# A helical minibinder against an archaeal polyketide cyclase/dehydrase

The starting design was a 75-residue minibinder with three helices, modelled against a polyketide cyclase/dehydrase from Archaea.

Target sequence: MTVRVERTIEIAAPPERVWEFIADPGKRARPISVVDSFEVHDDTHATWHLSLPLPLVNRTITVETEDTERDPPNHVEFVGRSRVMRVVGEHDLEAVGEGTRLTNRFTVEGKLPGVERFFERNLDDELDNLETEIRRESEIEV

Starting design: DDDEVVEEFIRIARQLIRAAPPGNREIRRFLRAILRYVKRLQRESRRRGERVSFRALLVILMILEEVAEEIEEAQ

Co-folded model of the target and the binder:
Amino acid sequence: MTVRVERTIEIAAPPERVWEFIADPGKRARPISVVDSFEVHDDTHATWHLSLPLPLVNRTITVETEDTERDPPNHVEFVGRSRVMRVVGEHDLEAVGEGTRLTNRFTVEGKLPGVERFFERNLDDELDNLETEIRRESEIEV
Amino acid sequence: DDDEVVEEFIRIARQLIRAAPPGNREIRRFLRAILRYVKRLQRESRRRGERVSFRALLVILMILEEVAEEIEEAQ
């Protein structure tokens, strides 16, 4: 299956502040209860080890990530790969007044059919969460 | 909605349990543990009125895809 999702949102923060949040692998990983560990190899490469908090499910998923294009604070493209899934993501940041127009694109490729609606709904929810977190951080620093 | 998505994951897990090689009890035990966890996430979501965590479901999906691949390769 292949799923593509795109969403544009407006953030009341300058692009440099939005960039600091979205380009930091540690901040991306922070709200994830299923991340056992991650290794940052350099600014553009990381390895994530994911598992479920279950005694009988001791399988670890390894995801390799790479930033394939990087133009701070305007654009990043990244790829995440596991053995069975591939994700390509893009963030485009455009200054609009004192704020940012953030366009997010995700393409997900996997083997199991019937999961497209899961990705379509949940990638939109992740973008809502991102906007909330950025807004919360911006208001704190005022 | 969450119930529809979670029920699809439950269906996938059950199909994989049926497809698992007869002699591989480890895969079946593993898939049953995943099935219980998915159902627990659904119950907690209903109790709290909150959506099931996307990232938890994503890891579950990746695991199910790896198991599906392993079963396919065993054929």

All structures here were predicted, and every outcome came from comparing computed interfaces, with nothing measured.

Helix 3 made most of the contacts. Its nonpolar side chains lay against target Leu52, Ile61, Met85, Phe118 and Phe119, and its later glutamates paired with target Arg59, Arg83 and Lys111. Helix 1 rested on target Leu112 and Phe118, and helix 2 on the target loop from Leu52 to Arg59.

## 1. D1S

D1S made no appreciable difference to predicted binding. Binder Asp1 had only grazed target Arg121. Serine hydrogen-bonded to that residue through the backbone, which any amino acid could offer, and the starting sequence remained the working design.

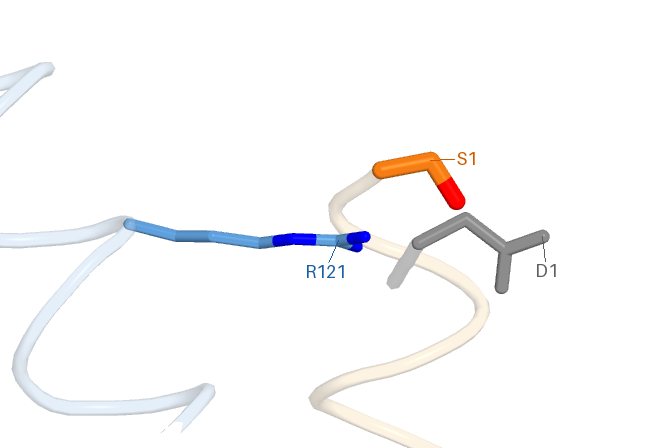
D1S beside target Arg121, with the old side chain gray, the new one orange and target residues blue. Throughout, dashed lines are the polar contacts of just the one model drawn; the text goes by what most predictions agree on, which may be fewer bonds.

## 2. R55K

The R55K form was predicted to grip the target about as tightly. On helix 3, Arg55 had touched target Ile32 and hydrogen-bonded to the backbone of target Arg28. Lysine instead lay against target Val34 and formed a salt bridge with target Asp36. With nonpolar contacts both gained and lost elsewhere, the exchange seemed even, and it was not kept.

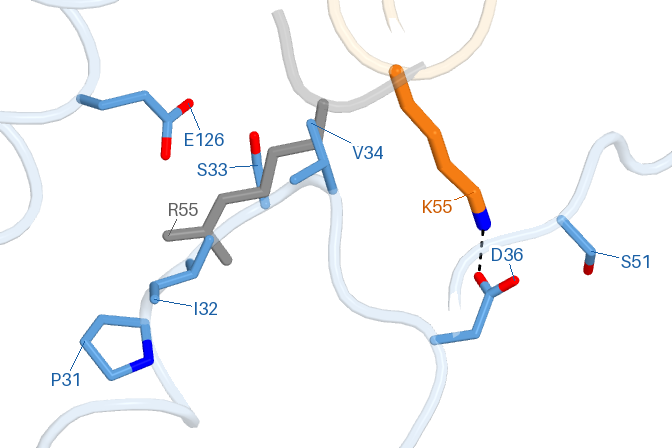
R55K with target Ile32, Val34 and Asp36.

## 3. R51F/L64F

Modelled with the target, R51F/L64F seemed no different as a binder. Arg51, in a binder loop, had paired with target Asp125 while sitting near the like charge of target Arg121. Phenylalanine removed both attraction and repulsion, which may have cancelled. Binder position 64 hardly reached target Leu112 with either side chain. Neither substitution was retained.

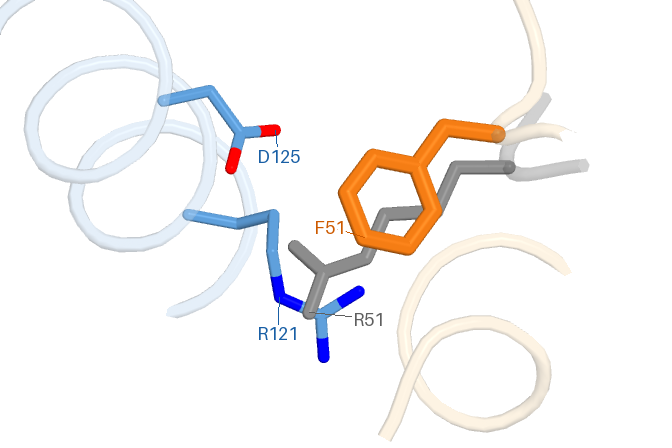
R51F with target Arg121 and Asp125.

## 4. R55Y/M62V

The R55Y/M62V variant was expected to bind about as strongly as the working design. Binder Tyr55 still touched target Ile32 and traded the backbone hydrogen bond for one to target Glu126. Binder Val62 kept methionine's contact with target Ile61 but met Met85 in place of Val63. These looked like equivalent exchanges, and the pair was set aside.

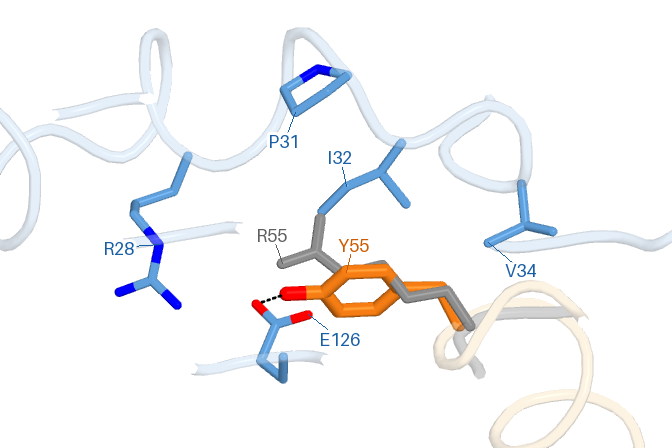
R55Y with target Arg28, Ile32 and Glu126.

## 5. R29V/L64W/E66N

Once R29V/L64W/E66N was made, the predicted interaction was severely undermined, and the variant was discarded. The model could not place it reliably. Binder Arg29 and Leu64 had been marginal to the interface, whereas Glu66 had formed salt bridges with target Arg59 and Arg83. Losing that charge was a plausible cause, though the bulky tryptophan or the valine could also have contributed.

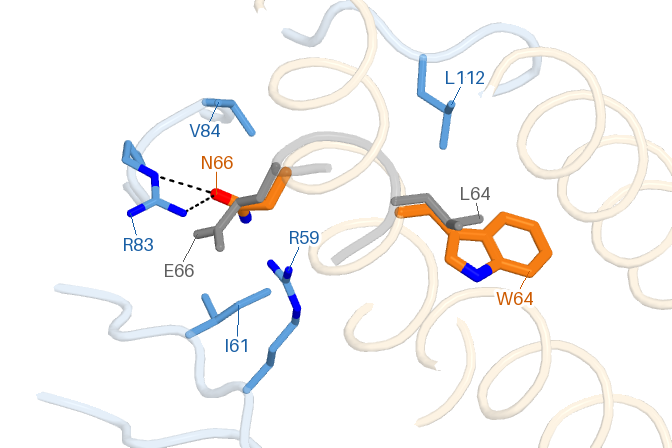
E66N and L64W with target Arg59, Arg83 and Leu112.

## 6. Y37V/E65L

Y37V/E65L helped predicted binding and became the working design. On helix 2, Tyr37 had covered target Leu52, Pro53 and Leu54, while valine reached only Leu54. On helix 3, Glu65 had lain among target Val84, Met85 and Leu112, hydrogen-bonding to the backbone of Lys111 and Leu112. Leucine gave up those bonds but still touched target Val84 and Leu112.

A nonpolar side chain may have suited this greasy patch better than a carboxylate, which is costly to strip of water. Binder Arg55 also shifted toward target Val34 and Asp36. Neither substitution was tested alone, so the credit could not be divided.

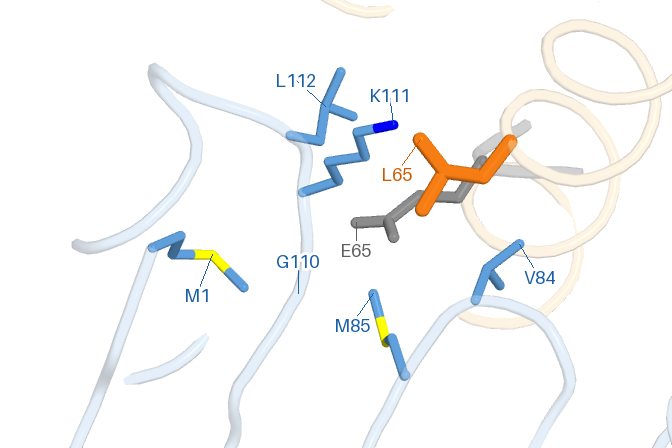
E65L with target Val84, Met85, Lys111 and Leu112.

## 7. R51G/E70P

The R51G/E70P form held the target about as tightly in the prediction and was not adopted. Binder Arg51 had engaged target Arg121, Asn122 and Asp125, and binder Glu70 had paired with target Arg59 and Arg83. Neither replacement made a lasting contact. Those salt bridges may have been worth little, or a new one between binder Glu72 and target Lys111 may have compensated.

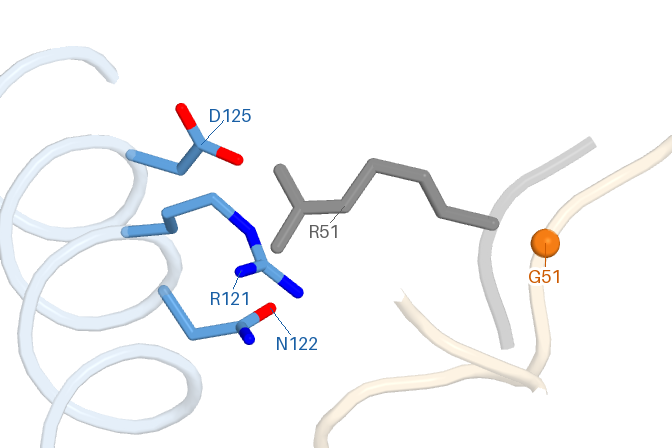
R51G with target Arg121, Asn122 and Asp125.

## 8. V59F/L61R

In the model, V59F/L61R appeared a far weaker binder and was dropped. No dependable arrangement of the complex emerged. Binder Val59 had fitted against target Leu50, Ser51 and Leu52, and binder Leu61 against target Met85, Leu112 and Phe119. A large ring could have crowded the first site, and a charge could have been poorly tolerated in the second.

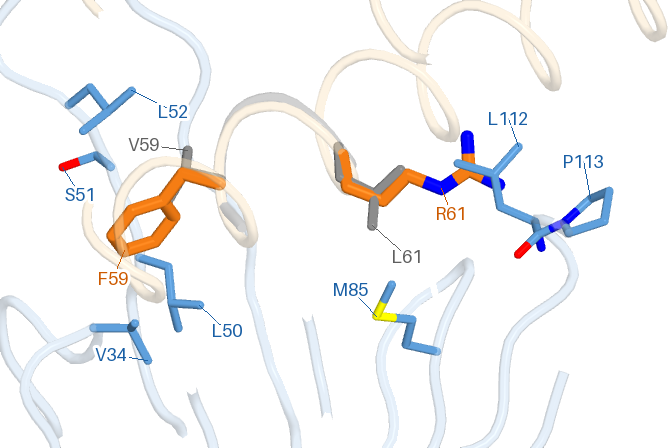
V59F and L61R, laid onto the earlier design's pose, with target Leu50, Leu52, Met85 and Leu112.

## 9. R55M/L61E

The R55M/L61E variant was predicted to bind much less strongly and was rejected. Binder Met55 moved to target Ile32, giving up arginine's salt bridge with target Asp36 and its hydrogen bond to the Ser51 backbone. Binder Glu61 touched target Met85, Leu112 and Phe119, just as leucine had. Burying an unpaired charge among those nonpolar groups was probably costly, although its effect was not separated from that of R55M.

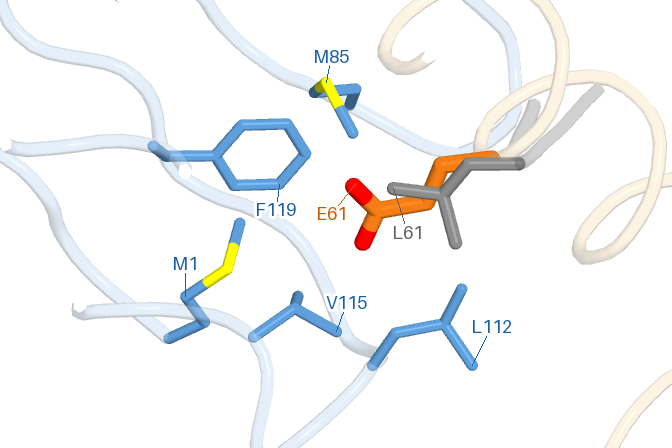
L61E with target Met85, Leu112 and Phe119.

## 10. R55K

With R55K made on the Y37V/E65L background, the computed interaction was strengthened, and the substitution was kept. Like arginine here, binder Lys55 touched target Val34 and paired with target Asp36. It lost the hydrogen bond to the target's Ser51 backbone but reached target Leu52. The slimmer side chain may have fitted better, though the contacts only partly explained the gain. The same substitution had been neutral in variant 2, so its value apparently depended on its surroundings.

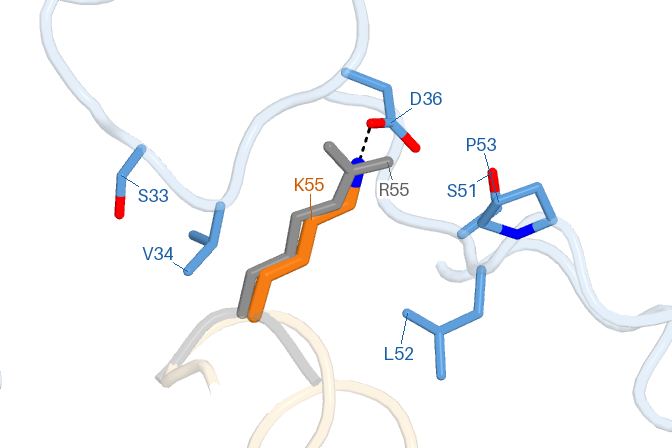
R55K with target Val34, Asp36, Ser51 and Leu52.

## 11. L58F/I63Y/E70D

L58F/I63Y/E70D improved predicted binding, and all three helix 3 substitutions entered the working design. Phe58 kept leucine's contacts with target Val34, Met85 and Phe119 and extended to Leu50, perhaps filling that hydrophobic space more completely. Ile63 had rested on target Arg59 alone, while tyrosine also touched target Ile61 and hydrogen-bonded to the backbone of Leu52 and Arg59. Asp70 preserved the salt bridges with target Arg59 and Arg83. The aromatic residues were the likelier contributors, but none of the three was introduced alone.

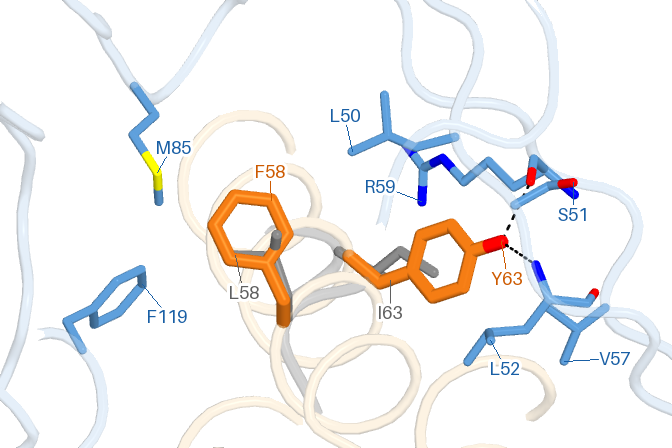
L58F and I63Y with target Leu50, Leu52, Arg59, Met85 and Phe119.

## 12. Y63K

The Y63K form was computed to grip less tightly, so the binder kept Tyr63. Lysine touched target Val57 and Ile61 and still bonded to the backbone of target Arg59. However, it lost tyrosine's packing against Arg59 and the hydrogen bond to the target's Leu52 backbone. The salt bridge from binder Glu66 to target Arg59 also disappeared. A ring with a polar tip seemed to suit this site better than a positive charge near an arginine.

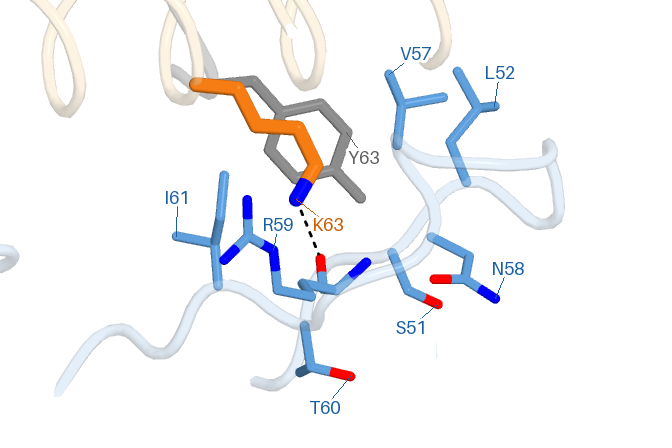
Y63K with target Leu52, Val57, Arg59 and Ile61.

## 13. F9Y/V37T/D70N

As modelled, F9Y/V37T/D70N seemed an equally good binder and was not carried forward. Binder position 9 only brushed target Val115 either way, and binder Thr37, similar in shape to valine, stayed against target Leu54. Binder Asn70 replaced aspartate's salt bridges with a hydrogen bond to target Arg83. As in variant 7, a charge at position 70 appeared dispensable.

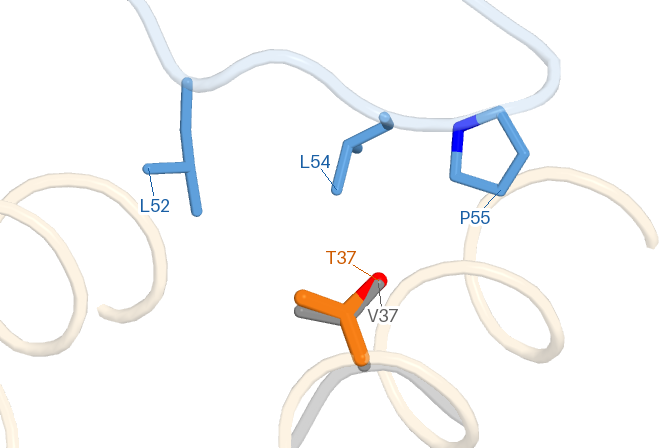
V37T with target Leu52, Leu54 and Pro55.

## 14. L61Y

The L61Y variant was expected to bind with about the same strength. Binder Leu61 by now touched only target Phe119. Tyrosine added target Met85, Leu112 and Val115, along with a hydrogen bond to the Leu112 backbone. The site evidently had room for an uncharged ring, but the contacts did not explain why it brought no gain. Leucine stayed.

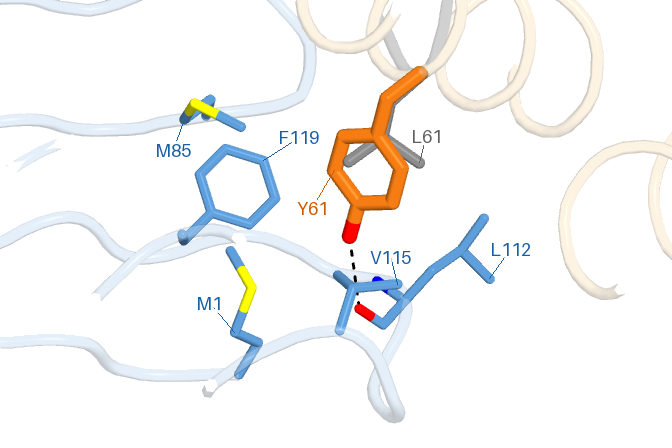
L61Y with target Met85, Leu112, Val115 and Phe119.

## 15. F54M/K55R/E66A

Once F54M/K55R/E66A was introduced, the predicted interaction was greatly weakened, and the variant was abandoned. Its position on the target was too uncertain to read. Binder Phe54 had spanned target Val34, Phe118, Asn122 and Glu126, while binder Glu66 had paired with target Arg59 and touched Ile61 and Val84. Earlier designs had docked with arginine at 55, so losing the ring, the carboxylate or both was the likelier cause.

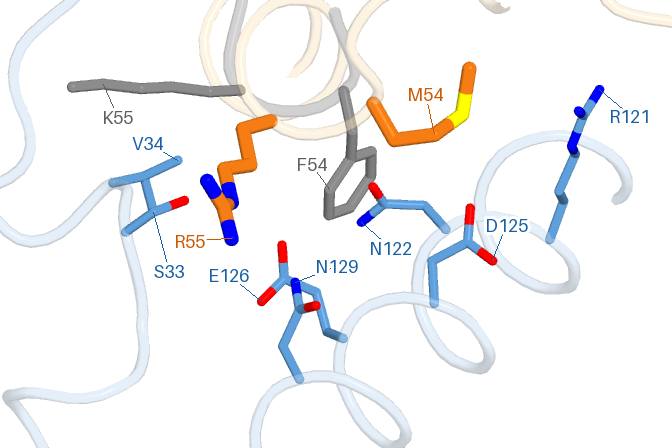
F54M and K55R with target Val34, Asn122 and Glu126.

## 16. V59A/E72I

V59A/E72I hurt predicted binding and was not kept. Binder Val59 had contacted target Leu50, Ser51 and Leu52, but alanine reached only Leu52, and binder Lys55 lost its nonpolar contacts too. Binder position 72 had no stable partner before or after. Underfilling at position 59 was therefore the more plausible explanation.

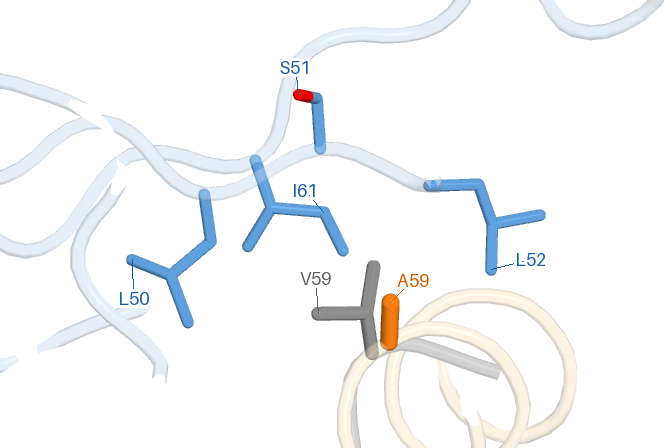
V59A with target Leu50, Ser51 and Leu52.

## What the target favored

The best design was variant 11, which carried Y37V/R55K/L58F/I63Y/E65L/E70D. Its interface was confidently modelled, and it was predicted to bind far better than the starting design.

Final design: DDDEVVEEFIRIARQLIRAAPPGNREIRRFLRAILRVVKRLQRESRRRGERVSFKALFVILMYLLEVAEDIEEAQ

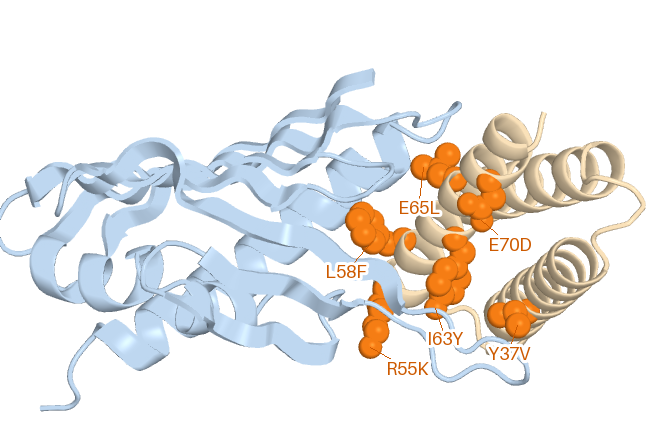
The final complex, with the target pale blue, the binder pale orange and side chains that differ from the start as orange spheres.

The predictions favored a largely nonpolar face on binder helix 3. Phenylalanines at 54 and 58 covered the patch formed by target Val34, Leu50, Phe118 and Phe119. Valine at 59 fitted against target Leu50 and Leu52, leucine or tyrosine at 61 against Phe119, and leucine at 65 against Val84.

Polar groups were favored where they had a partner: binder Lys55 with target Asp36, Tyr63 with the target backbone at Leu52 and Arg59, and Glu66 with target Arg59. Binder positions 1, 51 and 70 tolerated change.

The predictions argued against lysine at binder position 63. They also cautioned against a charge at 61, a much larger or smaller residue at 59, and replacing Phe54 or Glu66, although those warnings rested on variants with several substitutions.